# Mutations in a minibinder against a Halomonadaceae phosphohistidine phosphatase

Target phosphohistidine phosphatase: MSDRVMIMRHGKAKPGQPDADRELSERGCHDASRMGAWLAASLDEEWRRPLRVVASPFRRAQQTAILVAEPLGLTVETLELITPDDPVEPVIEWLLKHAAGTPWLLVSHMPLVGELTTRLVEGGRGQGMHFPTAAIASLEADVWAAGCARLSGFHTPADIS

Starting 63-residue minibinder: MPNLTKEDQEFVALVMRQLREADANGESLRAVAARLIREHGRELVPGDGEKPSWLKEIQRALR

Structure prediction before any mutation:
Amino acid sequence: MSDRVMIMRHGKAKPGQPDADRELSERGCHDASRMGAWLAASLDEEWRRPLRVVASPFRRAQQTAILVAEPLGLTVETLELITPDDPVEPVIEWLLKHAAGTPWLLVSHMPLVGELTTRLVEGGRGQGMHFPTAAIASLEADVWAAGCARLSGFHTPADIS
Amino acid sequence: MPNLTKEDQEFVALVMRQLREADANGESLRAVAARLIREHGRELVPGDGEKPSWLKEIQRALR
């Protein structure tokens, strides 16, 4: 049985300064809540029960994660390695260390979520996959390394309506 | 002809021995493989983007 990781881009954020303190828009909050309800309804119990949630320290990622975690009954942990400008390689190392036997939802930002997903699935230097806000990629792997994952699902707020 | 360096062959052999012991002991094969990859400083994201043969061998063993 493969391990599972879900990678999510934060919901739509309002403009503002400083960037790290930008909050979700009303649309962003709505979308995040809808994705959380969708996960609660659609995840098999074997993945839902042990699921853990980590988010970038940026306000918009934290808000998104809290709204998603609420219908799942989960708390949100912070991962400093998944801010907008962070490189992919340390995140893959983090996954190798922490995702064996534990399903994770990572809430982060473009371009990181796209580059991470592409590197795990395709292995090479490709253009990173595009994530609409609040989109969730579901990945499965036996080893968390470049080119070792399968993209088992990709869902946006529009897809689940 | 093998596509593995001598160092890679030795690492794969080590992993296979440890996986057999883990299986006999009821331990998680994925967790043991992940630990060995980390402890031996194996490169998870090669610069050329091509999945190295040692990783392919381990991935196949874990399926």

The target site comprised a helical stretch from E89 to K97, a loop holding A100, the region from R119 to R125, the segment from A141 to C148 and the N-terminus. The starting binder had no reliably modelled position on the target.

Each trial was compared with the baseline, the best design up to that point. All structures and binding effects here were computed and would need experiments to confirm them.

## Trial 1: R38L

R38L, in the binder's second helix, improved predicted binding and became the baseline. The binder now adopted a defined pose, with its L38 against target L96 and K97. Leucine probably suited the nonpolar surface formed by a leucine and a lysine's hydrocarbon stem.

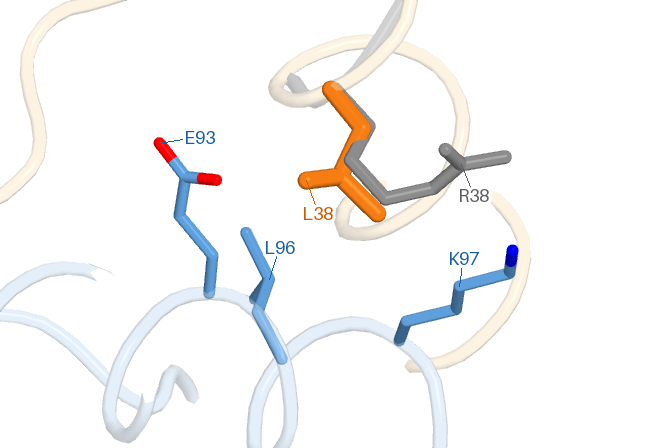
R38L beside target E93, L96 and K97, with the old side chain gray, the new one orange and target residues blue. Throughout, dashed lines are the polar contacts of just the one model drawn; the text goes by what most predictions agree on, which may be fewer bonds.

## Trial 2: V45N and Q59E

Together, V45N and Q59E were predicted to weaken binding sharply and were dropped. In the baseline, binder loop residue V45 rested on target E89, I92 and R119, while Q59 in the binder's third helix met target C148. The variant could not be placed reliably, and neither mutation could be singled out.

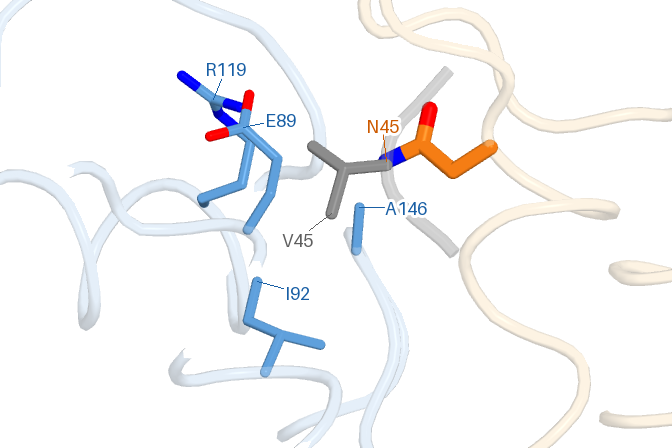
V45N overlaid on the earlier pose, with target E89, I92, R119 and A146.

## Trial 3: K51V

The predicted effect of K51V was positive, and it was kept. Valine at this binder loop position preserved contact with target G147 and C148 but gave up lysine's hydrogen bond to the G147 backbone. Binder L55 also lost contact with target A145, so the contacts did not explain the gain.

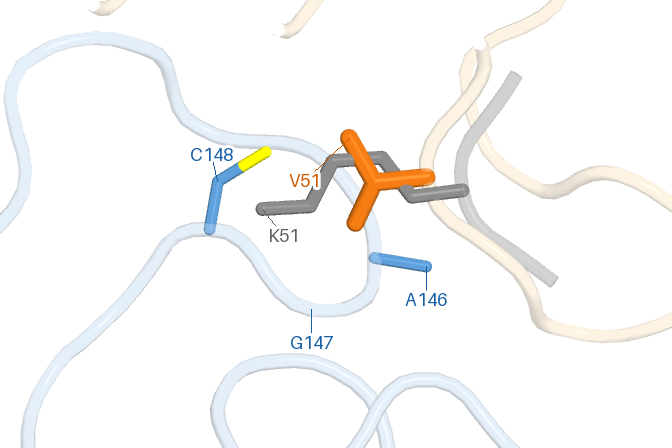
K51V with target A146, G147 and C148.

## Trial 4: L38N

L38N made the design far less likely to bind, by the model, and was discarded. Binder L38 had covered target E93, L96 and K97, whereas asparagine gave no dependable pose. A shorter, polar side chain presumably could not replace that nonpolar packing.

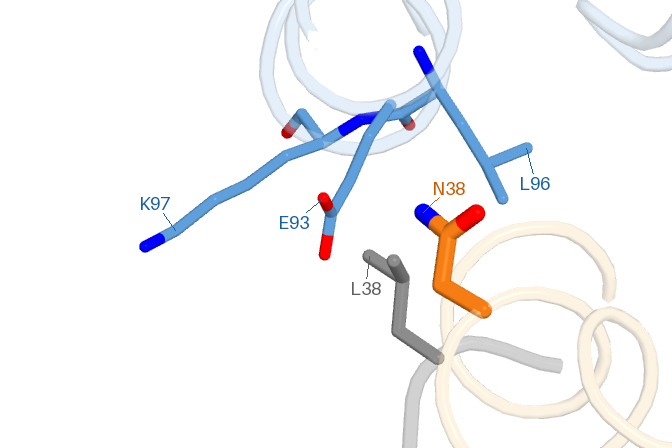
L38N superimposed on the earlier pose, with target E93, L96 and K97.

## Trial 5: L62E

Predicted binding was greatly reduced by L62E, so the baseline stood. Binder L62, at the end of the third helix, had lain against target D142, and the variant's placement was uncertain. Glutamate may have sacrificed packing while also putting a negative charge beside the aspartate.

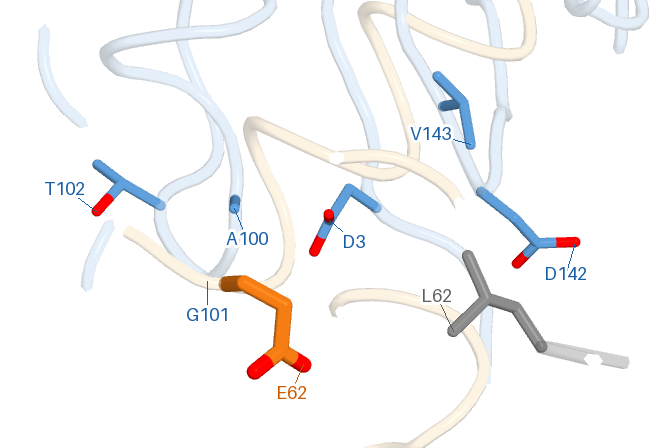
L62E overlaid on the earlier pose, with target residues including D3, D142 and V143.

## Trial 6: L38E

L38E had a strongly negative predicted effect and was rejected. The binder lost its defined pose on giving up the leucine that met target E93, L96 and K97. Glutamate could in principle pair with target K97, but its charge probably fitted poorly against target L96 and E93.

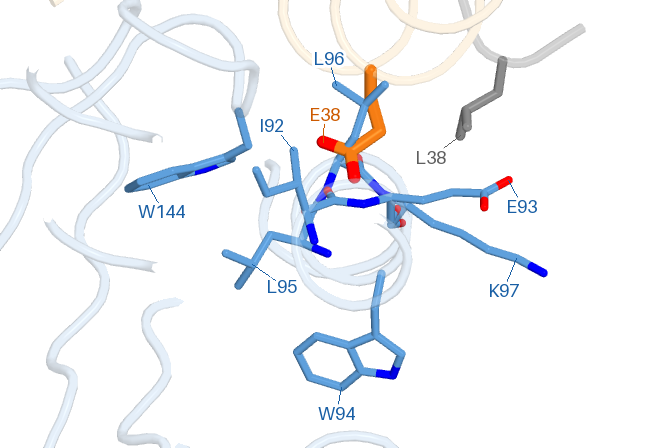
L38E placed on the earlier pose, with target residues including E93, L96 and K97.

## Trial 7: I37V, L38V and V51A

Combining I37V, L38V and V51A greatly reduced predicted binding, and none was retained. All three shortened nonpolar binder side chains: I37 and L38 at the patch around target L96, and V51 at target G147 and C148. No reliable pose remained, perhaps through lost packing, though the individual effects were unresolved.

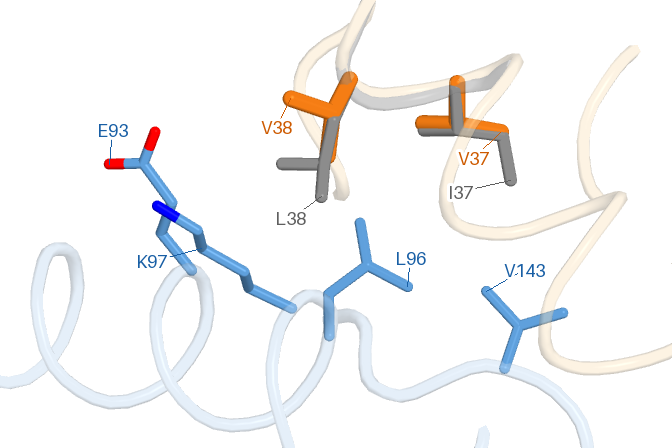
L38V and I37V overlaid on the earlier pose, with target E93, L96, K97 and V143.

## Trial 8: L62H

With L62H, the design was much less likely to bind, by the model, and the baseline held. Histidine replaced the binder leucine next to target D142 and left the pose uncertain. Since histidine carries no negative charge, the loss of leucine's shape or nonpolar character seemed a better explanation at this position than repulsion alone.

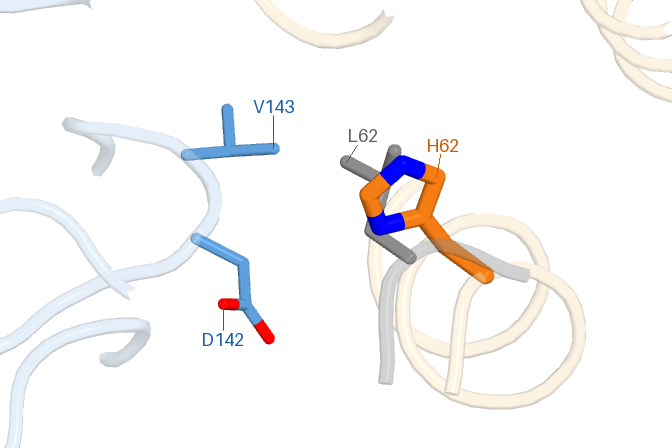
L62H with target D142 and V143.

## Trial 9: A34K and L38Q

A34K with L38Q was predicted to weaken binding severely, and both were dropped. Binder A34 and L38, a helical turn apart, had both touched target L96. Placing two polar side chains there may have cost the binder its defined pose, although their effects were not separated.

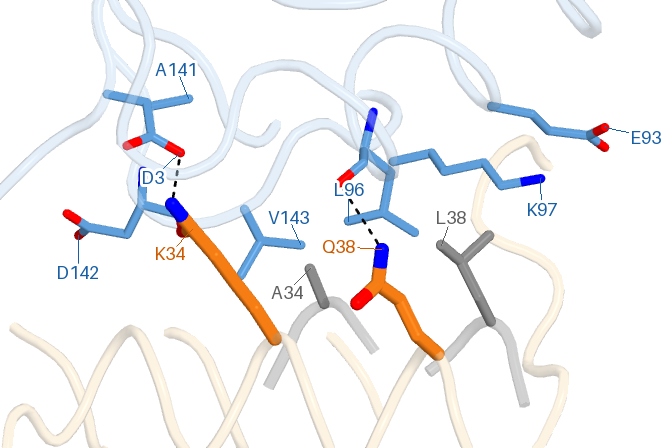
A34K and L38Q with target residues including E93, L96 and K97.

## Trial 10: L44A and Q59E

Pairing L44A with Q59E reduced predicted binding, leaving the baseline in place. Alanine at binder loop position 44 kept the contact with target A145 and the backbone hydrogen bond to target A146, but no longer reached target I92, E93 or L96. Binder E59 touched target C148 just as glutamine had. Lost packing at position 44 was therefore the likelier cause, though it was not tested alone.

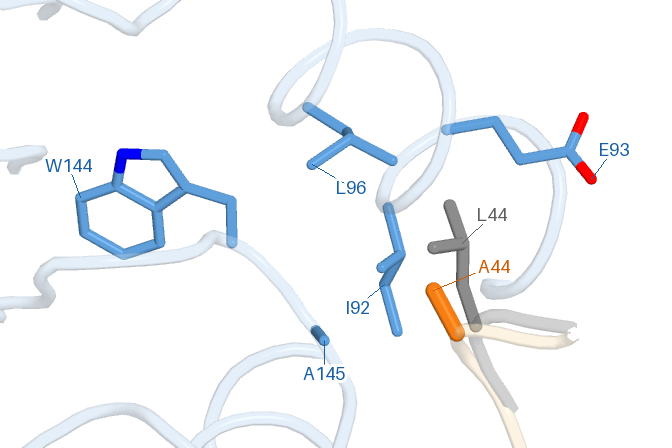
L44A with target I92, E93, L96, W144 and A145.

## Trial 11: Q59Y

The predicted effect of Q59Y was strongly negative, and it was set aside. Binder Q59 had rested against target C148, but with tyrosine the complex could not be modelled confidently. The rigid ring may have been too bulky there.

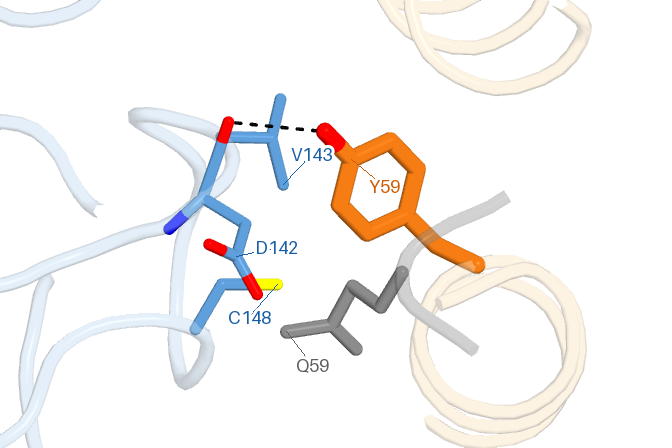
Q59Y with target D142, V143 and C148.

## Trial 12: Q59F

Q59F reduced predicted binding steeply and was discarded. Phenylalanine in place of the binder glutamine beside target C148 also yielded no settled pose. This pointed to the aromatic ring, rather than tyrosine's hydroxyl, as the difficulty.

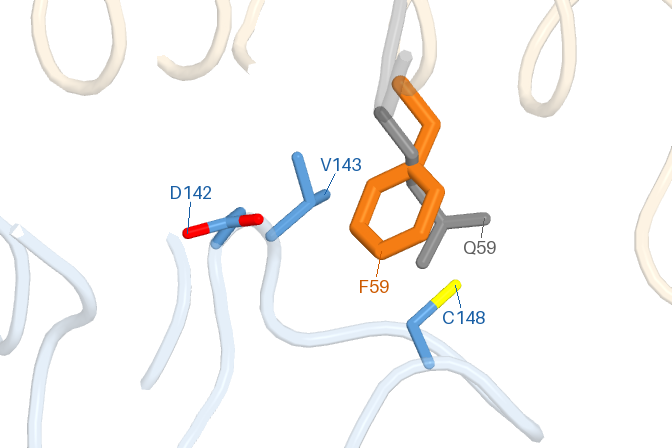
Q59F with target D142, V143 and C148.

## Trial 13: Q18R and V45N

Q18R and V45N together were predicted to strengthen binding, and both entered the baseline. Position 18, in the binder's first helix, made no persistent target contact before or after. Binder N45 kept valine's contact with target E89, lost that with I92 and formed a hydrogen bond to target R119. The amide may have suited these charged neighbors, but the contrast with trial 2 showed that the outcome depended on the accompanying mutations.

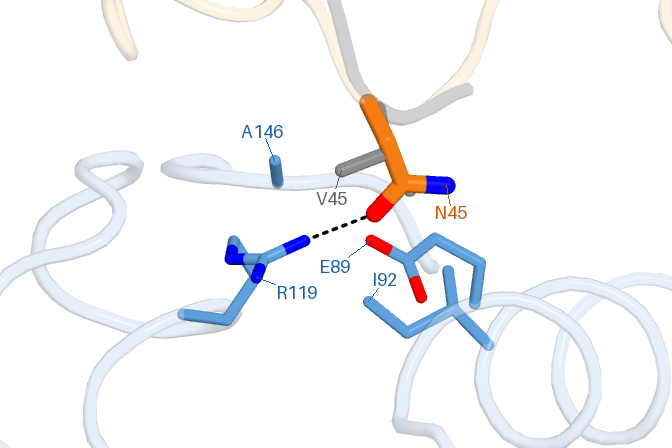
V45N with target E89, I92, R119 and A146.

## Trial 14: M16K and L44V

Predicted binding improved with M16K and L44V, which were carried forward. Neither residue at binder position 16 touched the target consistently. Binder V44 lost leucine's contacts with target I92 and E93 but kept L96, A145 and the backbone hydrogen bond to A146. Binder N45 lost its hydrogen bond to target R119. These changes did not account for the gain, although valine, unlike alanine, still reached target L96.

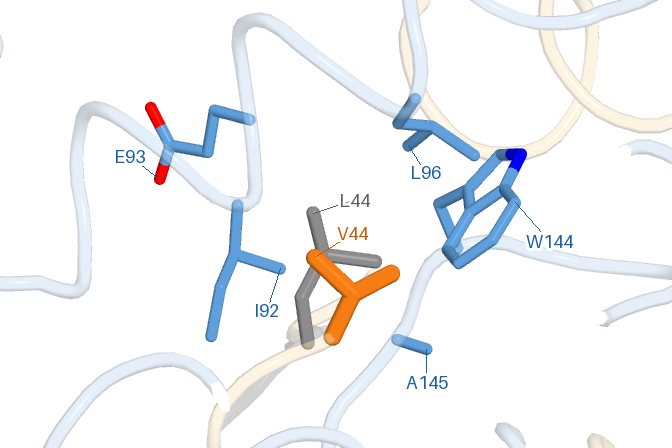
L44V with target I92, E93, L96, W144 and A145.

## Trial 15: V44D and I58L

The model rated the design carrying V44D and I58L far less likely to bind, and it was rejected. Binder V44 had sat against target L96 and A145, while I58, in the binder's third helix, had only grazed target V143. Burying a charge at position 44 could explain why the pose was lost, but a contribution from I58L could not be excluded.

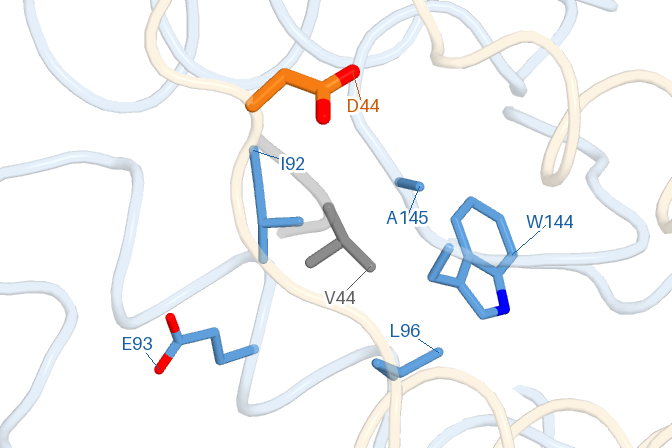
V44D superimposed on the earlier pose, with target I92, E93, L96, W144 and A145.

## Trial 16: A31K, G47A and Q59E

A31K, G47A and Q59E had a positive predicted effect and joined the baseline. In the binder's second helix, K31 packed against target A100, which alanine had only brushed. Binder loop position 47 remained in marginal contact with target R125, and binder E59 still met target C148. Lysine's longer reach may have helped, but no mutation was isolated. Q59E, part of two earlier setbacks, was evidently tolerated here.

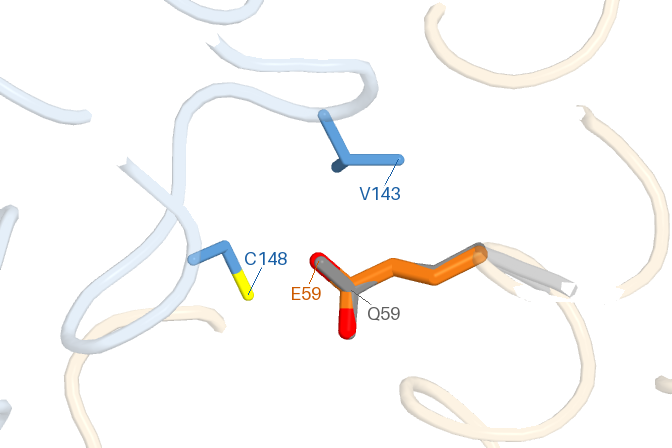
Q59E with target V143 and C148.

## Trial 17: N45K and G49S

N45K with G49S sharply reduced predicted binding, and neither was kept. Binder N45 had by now been resting on target E89 and I92, and binder loop residue G49 had skimmed target E122, G123 and G124. The variant had no dependable pose. Lysine may have been repelled by nearby target R119, or serine may have restricted a loop shape that glycine allowed.

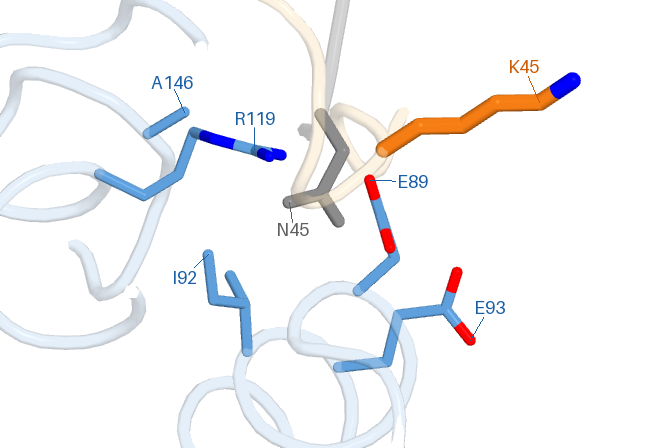
N45K overlaid on the earlier pose, with target E89, I92, E93, R119 and A146.

## Final design

The best design came from trial 16 and carried M16K, Q18R, A31K, R38L, L44V, V45N, G47A, K51V and Q59E. It had a confidently modelled interface and was predicted to bind far better than the starting design.

Final sequence: MPNLTKEDQEFVALVKRRLREADANGESLRKVAARLILEHGREVNPADGEVPSWLKEIERALR

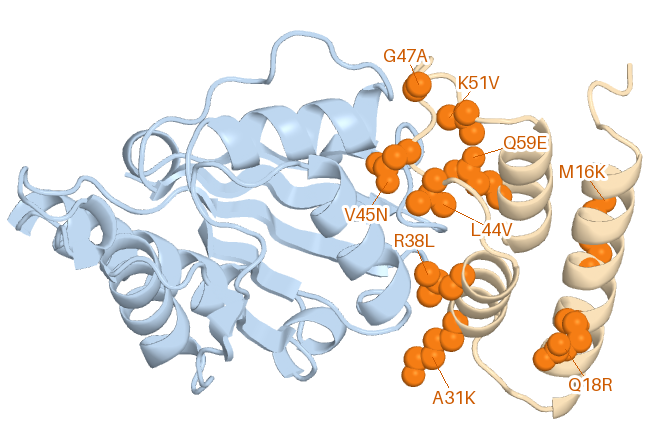
The final complex, with the target pale blue, the binder pale orange and side chains that differ from the start as orange spheres.

## What the target wants from a binder

The predictions favored nonpolar coverage of target L96. The clearest preference was leucine at binder position 38, against target L96 and K97, where arginine, asparagine and glutamate all did worse. At binder position 44, valine or leucine reached target L96 and A145 while the backbone hydrogen-bonded to target A146. Designs with alanine or aspartate there fared worse, though each carried a second mutation.

Along target D142 to C148, the predictions favored aliphatic or flexible side chains. Binder V51 met target G147 and C148, binder L55 met target V143 and C148, and binder L62 met target D142. Glutamine or glutamate fitted binder position 59. The substitutions to avoid were aromatic rings at 59 and glutamate or histidine at 62.

Elsewhere, the modelled interface accommodated polar residues, with binder N45 at target E89 and I92, and binder K31 at target A100. Binder R30 formed a salt bridge with target D3, hydrogen-bonded to the target M1 backbone and touched target S2 and D142, but it was never mutated, so its importance remained untested.